# A nanobody against a hemerythrin-like protein

The target is a hemerythrin-like domain-containing protein from *Thermodesulfobacterium geofontis*. The site is mostly helical, with nonpolar side chains set among polar and charged ones.

Target sequence: MRFFNWDENLATGIPECDLQHKKLINMFNAIYDSIRLNIDKKALKEALDSLIDYFDKHFAFEEKLMEKYQYPEINIHREEHKNFKEALNKILQNPNEEINFLEVLKFFKNWWFNHILTMDKKYGPFLEAKMKK

Starting nanobody: EVQLVESGGGQVETGGSLRLSCQASGSTSEIITMAWFRQRPGKEREFVATIYVDVGLITYGSSVKGRFTISRDNAKSTVYLQMNSLKPEDTAVYYCYASDEDSESWGQGTQVTVSS

Backbone model:
């Protein structure tokens, strides 16, 4: 049983967005496996940082696509991306505590699952129509 | 359902080098992680090196960083472990590991023995 399962109800209908979503899910599962296998904490931090970097690139891709096609709710969507990044930075900037990698990964998963269902799926029909003509 | 076959183990003197190979077969296009672990005499299995396929990140255990290099030939579904500056403490059975969407797989292991 995987930590994060792809489900077709997560699909936005935009192929490149759905591909990036699947790659992120794969990285969630890979990090979960690494935690379970007791991989060195420095190596786990590198993996978590790489996941965060990929999210930044993914958010930028979505925002550029929404901007290109003038998606009406782009500002609300951008603000949600910003709020998540700020919340994550606060969790990771606790200087005197050991990072709880599993709890951070669960926070990421839960936020992002809801983000896809409530925000990303809304842009799908709009962008699909605009990208065809 | 990935099957893994290791090769390249053997005996070598301190300071020497070996290159391990791991050939993956089966549903190799769905692999999300490839890694090497080892089990030293009387110890639990421990992490050596990992490739995170989707982002291309490579990570190493602290005891091997700078001496060992993991690499992958995607066209042949093969992962390698180049081991340089070997020490007696590197004597272990080395295991190839892979995971995909549904499962994980381990090779049967290959023995590396580093003599004084």
């Amino acid at each position: 049983m995987r930590f994060f399962n792809w489900d077709e109800n997560l699909a936005t209908g935009i192929p490149e967005c759905d591909l990036q979503h699947k790659k992120l899910i794969n990285m969630f599962n890979a990090i979960y496996d690494s935690i379970r296998l007791n991989i060195d904490k420095k190596a786990l931090k590198e993996a978590l940082d790489s996941l965060i970097d990929y999210f930044d690139k993914h958010f930028a891709f979505e925002e550029k696509l929404m901007e290109k096609y003038q998606y009406p709710e782009i500002n609300i969507h951008r603000e949600e991306h910003k709020n998540f990044k700020e919340a994550l930075n606060k969790i990771l900037q606790n200087p005197n505590e050991e990072i709880n990698f599993l709890e951070v990964l669960k926070f990421f998963k839960n936020w992002w699952f809801n983000h896809i269902l409530t925000m990303d799926k809304k842009y799908g029909p709009f962008l699909e129509a605009k990208m065809k003509k | 359902e990935v099957q893994l076959v290791e090769s390249g183990g053997g005996q070598v003197e301190t300071g020497g080098s070996l290159r391990l190979s791991c050939q993956a077969s089966g549903s190799t296009s769905e692999i999300i992680t490839m890694a090497w672990f080892r089990q030293r005499p009387g110890k639990e299995r421990e992490f050596v090196a990992t490739i995170y396929v989707d982002v291309g990140l490579i990570t190493y255990g602290s005891s091997v960083k700078g001496r060992f290099t993991i690499s992958r030939d995607n066209a042949k579904s093969t992962v390698y472990l180049q081991m340089n500056s070997l020490k007696p403490e590197d004597t272990a059975v080395y295991y190839c590991y892979a995971s995909d969407e549904d499962s994980e797989s381990w090779g049967q292991g290959t023995q590396v023995t580093v003599s004084s």

Residues are numbered sequentially along each chain, not by an antibody scheme. All structures and effects here come from computation, and none from experiment. Each mutant is made from, and compared with, the running best.

## CDR2 and the neighboring loops

What does Y52L + D100E + E101D do to the starting nanobody? It ranks far lower, with no reliable pose. In CDR2, Tyr52 lies against the target's Met27, Ala30 and Ala47 and hydrogen-bonds to Ser34, a bond leucine cannot make. The CDR3 changes near the target's Arg2 may also contribute.

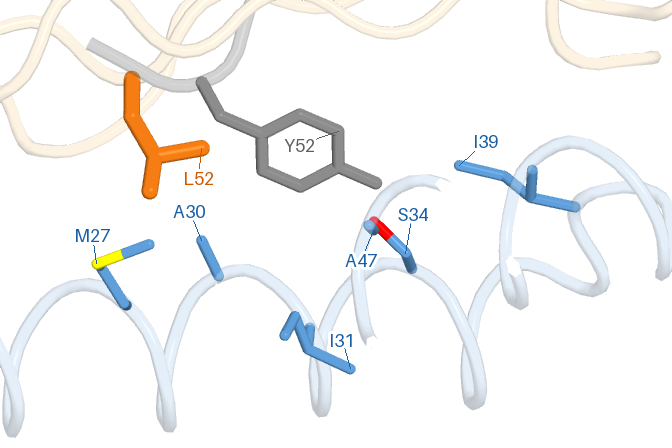
Y52L near the target's Met27, Ala30 and Ser34, with the old side chain gray, the new one orange and target residues blue. The close-ups each come from a single predicted structure, whose polar contacts are dashed; the discussion ignores those that don't recur across predictions.

How does Y52G + L57F + D102G fare? Computed binding drops sharply, and the model cannot place the binder with confidence. Glycine removes the whole Tyr52 side chain, while phenylalanine adds bulk where Leu57 meets the target's Ala47. Asp102 only grazes the target's Arg2.

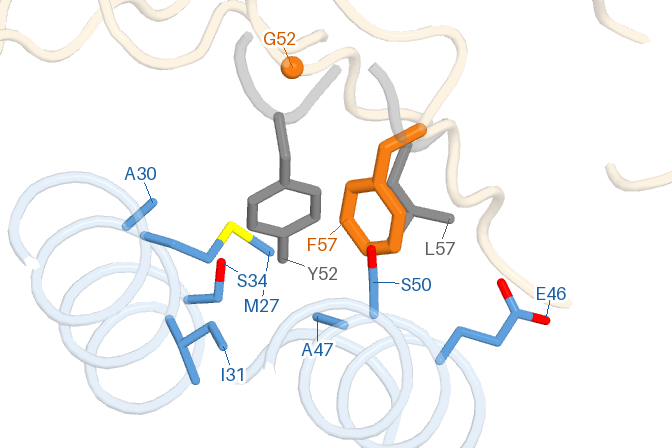
L57F and Y52G, laid onto the earlier pose, near the target's Ala30, Ser34 and Ala47.

And I32L + Y52W? The pair is predicted to be very harmful, leaving the pose uncertain. Tryptophan is aromatic but larger than tyrosine and lacks its hydroxyl. Leucine reshapes CDR1 where Ile32 rests on the target's Asn26, Asn29 and Ala30. Either could spoil the fit.

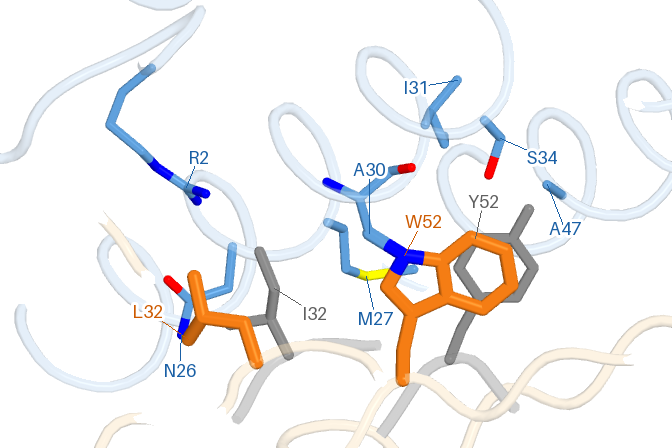
Y52W and I32L near the target's Asn26, Ala30 and Ser34.

What about D54V + T59D + S103R? This mutant ranks much lower and has no dependable pose. Valine gives up Asp54's hydrogen bond to the target's Asn26. Thr59 touches the target's Ala43 and Glu46, so an aspartate there may be repelled. Ser103 has no lasting contact to lose.

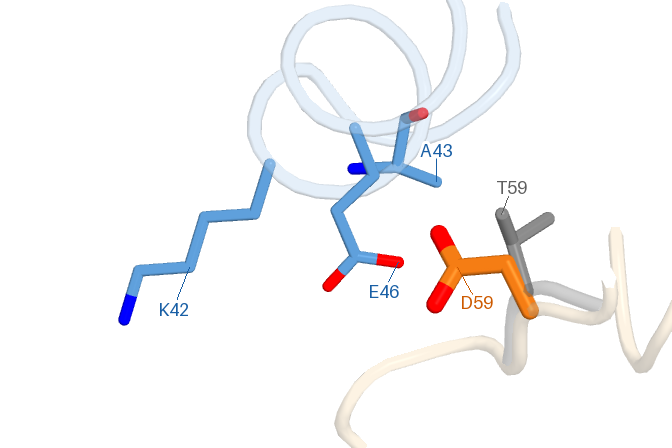
T59D, laid onto the earlier pose, near the target's Lys42, Ala43 and Glu46.

## Around the target's Arg2 and Met27

What follows from I58L + D100T? Computed binding goes up, and this becomes the running best. Position 58 only brushes the target's Glu46, before and after. A backbone hydrogen bond to the target's Arg2 shifts from Glu101 to Thr100, and Tyr52 gains contact with the target's Ile31. This suggests a subtle resettling, which cannot be credited to either mutation alone.

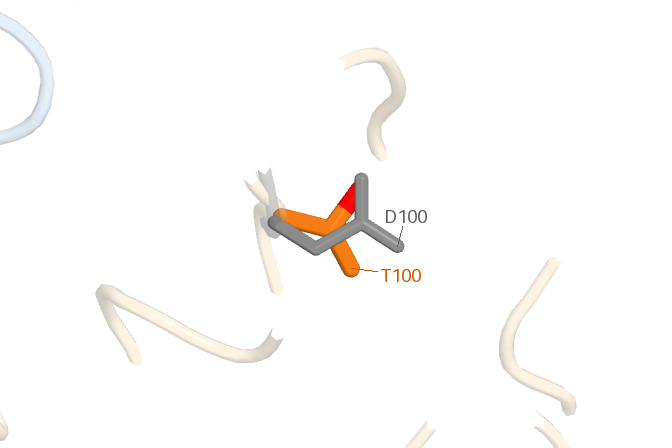
D100T, with no target residue close enough to be drawn.

Does E101G change anything? It ranks higher and is carried forward. Glu101 and its replacement both make only glancing contacts, but neighboring Asp102 now lies against the target's Arg2 and forms a salt bridge. Glycine's flexibility may let CDR3 bring these opposite charges together.

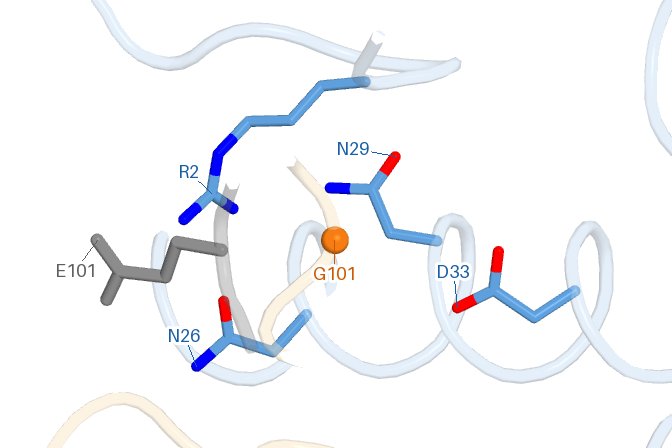
E101G near the target's Arg2, Asn26, Asn29 and Asp33.

What happens with T33L + V55L + G101D? The set is predicted to be helpful and becomes the running best. In CDR1, Leu33 rests on the target's Ala30, which threonine hardly reached. Leu55 keeps the target's Met27 and trades its Tyr54 for Ser50. Tyr52 leaves Met27 and settles against Ser34, while the binder's Asp54 picks up Met27.

Asp101 only skims the target's Arg2, and the Asp102 salt bridge disappears. Fuller nonpolar packing plausibly outweighs that loss, though the three effects are not separated.

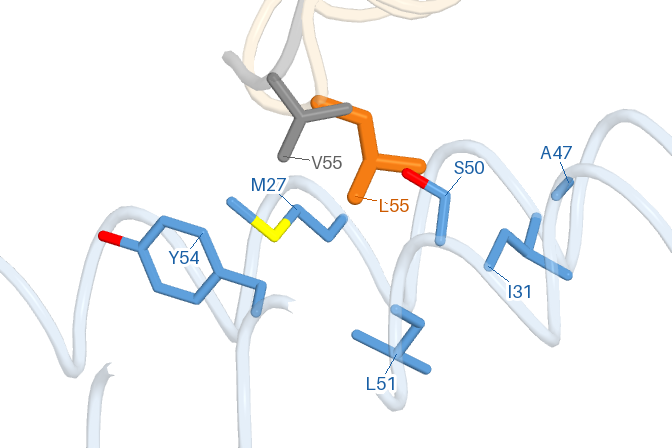
V55L near the target's Met27, Ser50 and Tyr54.

## Along the helices to the target's Leu37

Does Y97F matter? It is predicted to be harmless, ranking about level, and the running best keeps Tyr97. Both rings lie against the target's Leu37, so the hydroxyl appears dispensable at this CDR3 position.

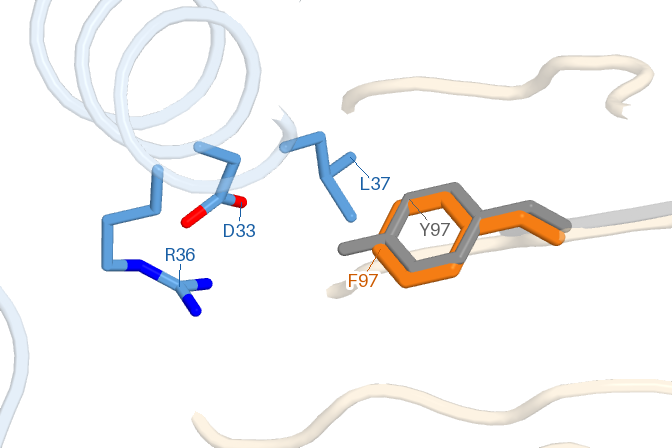
Y97F near the target's Asp33, Arg36 and Leu37.

Where does Y52S + L55V + L58M rank? Far lower. Ser52 scarcely reaches the target's Ala30, losing tyrosine's contacts with Ile31, Ser34 and Ala47 and its hydrogen bond. Val55 touches the target's Lys23, Met27 and Tyr54, Met58 makes no stable contact, and other contacts shuffle. Since valine served at 55 earlier, the missing ring is the likeliest cause, and serine's hydroxyl seems no substitute.

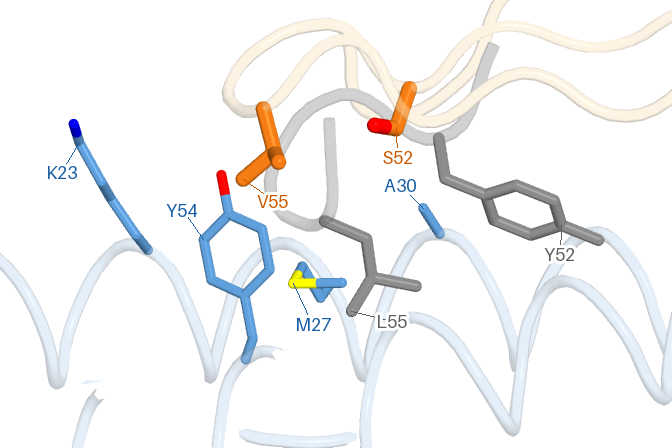
L55V and Y52S, with the old binder laid onto the new pose, near the target's Lys23, Met27, Ala30 and Tyr54.

What is the effect of T59Y + Y97H + E104D? Computed binding falls steeply, and no trustworthy pose emerges. Tyrosine may crowd the target's Ala43 and Glu46, and histidine offers its Leu37 a more polar partner. Shortening Glu104 could strain the salt bridge to the target's Arg36.

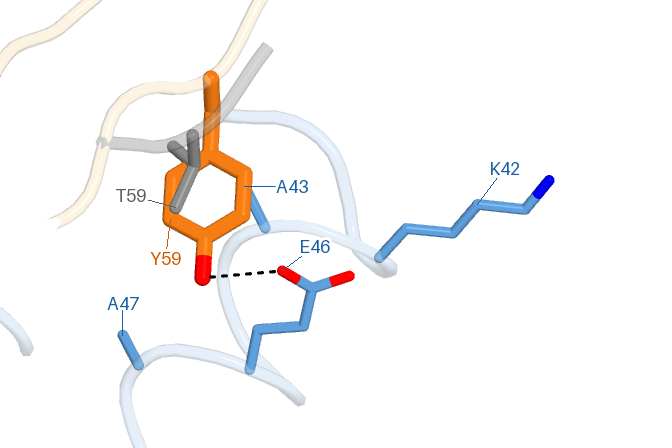
T59Y near the target's Ala43, Glu46 and Ala47.

How about L55H + Y97W? It ranks far lower. His55 keeps the target's Met27 and hydrogen-bonds to Ser50, Trp97 still meets the target's Leu37, and backbone bonds form to its Lys23 and Arg2. However, three packing contacts go: the binder's Phe37 with Ile39, its Tyr52 with Ser34 and its Asp54 with Met27. Looser packing may outweigh the added bonds, but the contacts do not clearly explain so large a drop.

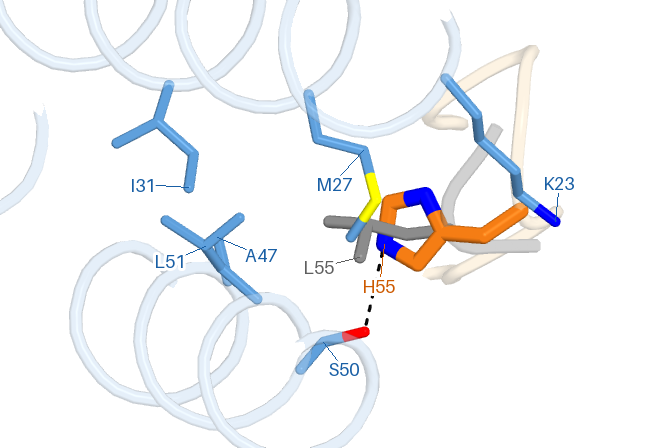
L55H near the target's Lys23, Met27 and Ser50.

What comes of T59F + D102W? The pair is predicted to be very harmful, with no convincing pose. Phenylalanine may be too bulky beside the target's Ala43 and Glu46. Tryptophan also replaces a small acid near the target's Arg2 with a large ring, so the cause is ambiguous.

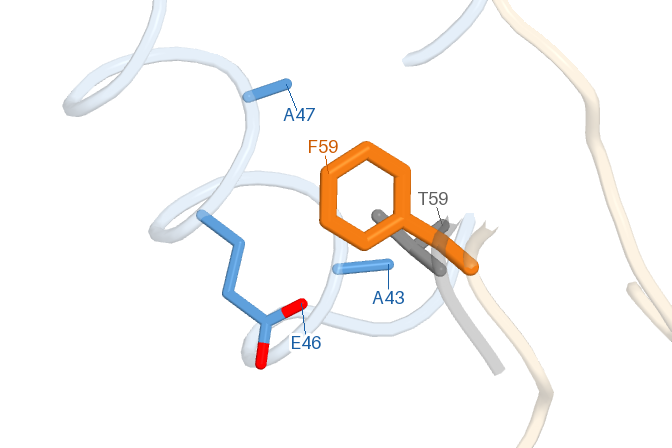
T59F near the target's Ala43, Glu46 and Ala47.

## Around the target's Asp33 and Ala30

What does S99H do on its own? Computed binding goes down. Histidine keeps serine's hydrogen bond to the target's Asp33 and presses against it, as the binder's Leu33 and Tyr97 now do, with Tyr97 adding a hydrogen bond. But Thr100 loses its backbone bond to the target's Arg2. The larger side chain may displace CDR3 or bury the acid unfavorably.

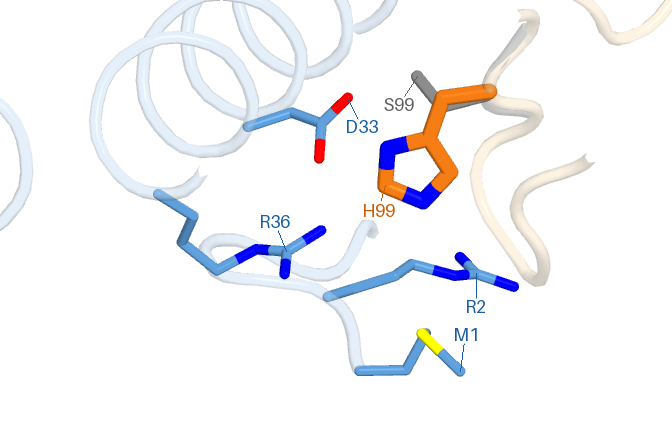
S99H near the target's Arg2, Asp33 and Arg36.

And Y52D + L55V + S99K? This mutant ranks much lower and cannot be placed reliably. Aspartate puts a charge where Tyr52 covers the target's Ala30, Ile31 and Ala47, and valine shortens the side chain beside its Met27. Lysine could in principle pair with the target's Asp33, but is far longer than serine.

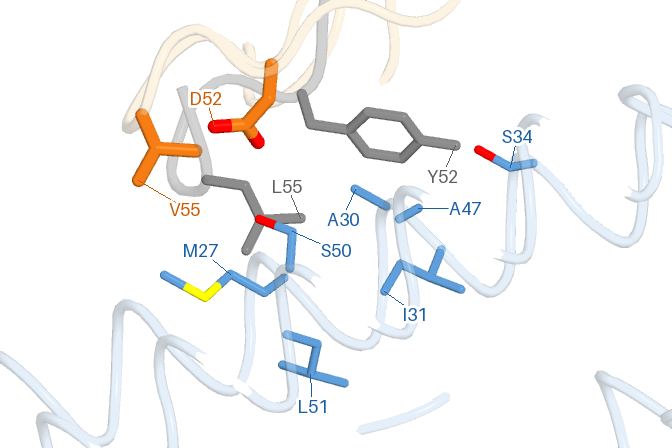
Y52D and L55V, laid onto the earlier pose, near the target's Met27, Ala30, Ser34 and Ser50.

How does I32D fare? It is predicted to be harmful. Aspartate only grazes the target's Asn26, Asn29 and Ala30, where isoleucine sat snugly. The binder's Phe37 also loses the target's Ile39, and Thr100 its bond to Arg2. Although partly polar, this patch seems to prefer nonpolar cover.

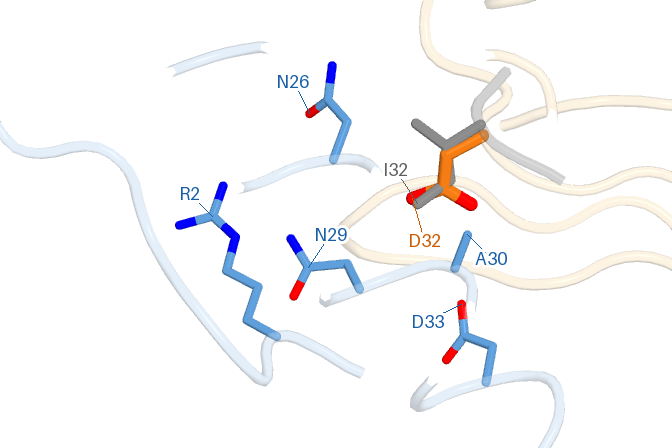
I32D near the target's Asn26, Asn29 and Ala30.

What about Y52L + D54T + D102F? Computed binding goes far down, and the pose is unresolved. Leucine removes the ring and hydroxyl facing the target's Ala30 and Ser34. Threonine may not reproduce Asp54's hydrogen bond to the target's Asn26, and phenylalanine removes a negative charge near its Arg2.

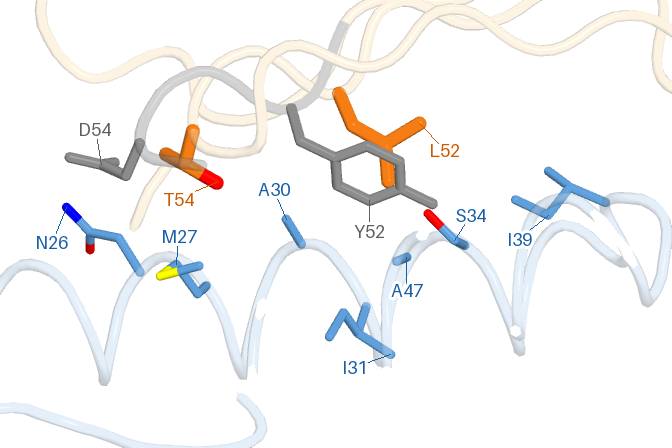
Y52L and D54T near the target's Asn26, Met27, Ala30 and Ser34.

## What this target wants from a binder

The overall best carries T33L + V55L + I58L + D100T + E101D. It ranks far higher than the start, and its predicted interface is confident.

Its sequence: EVQLVESGGGQVETGGSLRLSCQASGSTSEIILMAWFRQRPGKEREFVATIYVDLGLLTYGSSVKGRFTISRDNAKSTVYLQMNSLKPEDTAVYYCYASTDDSESWGQGTQVTVSS

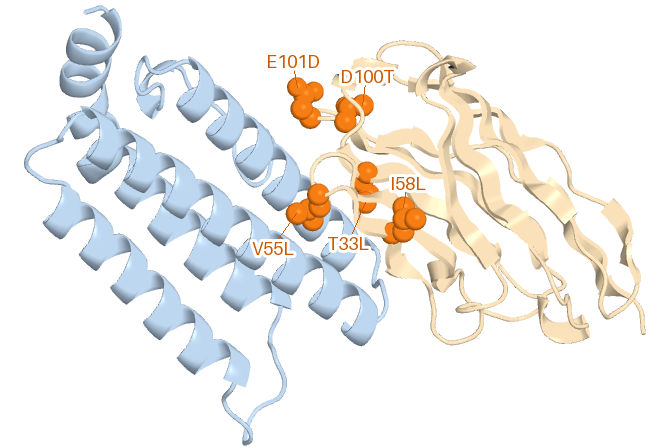
The whole final complex, with the target pale blue, the binder pale orange and side chains that differ from the start as orange spheres.

The predictions favor tyrosine at binder position 52, covering the target's Ala30, Ile31 and Ala47 and hydrogen-bonding to Ser34. Every mutant replacing it ranks far lower, though each carries other mutations too. Around it they favor aliphatic side chains: Ile32 and Leu33 over the target's Ala30, Leu55 on Met27 and Leu57 on Ala47. Tyrosine or phenylalanine at 97 suits the target's Leu37, while the framework's Phe37, Phe47 and Trp106 complete the cover of Leu37 and Ile39.

The favored polar pairs, binder first, are Asp54 with Asn26, Ser99 with Asp33, the Thr100 backbone with Arg2, Glu104 with Arg36 and Lys65 with Glu46. Most are not tested singly.

The predictions argue against aspartate at 32 and histidine at 99. On evidence from combined mutations only, they also disfavor rings or an acid at 59 and replacing Asp54. Extra hydrogen bonds do not by themselves raise predicted binding, and preserving the existing packing appears to matter more.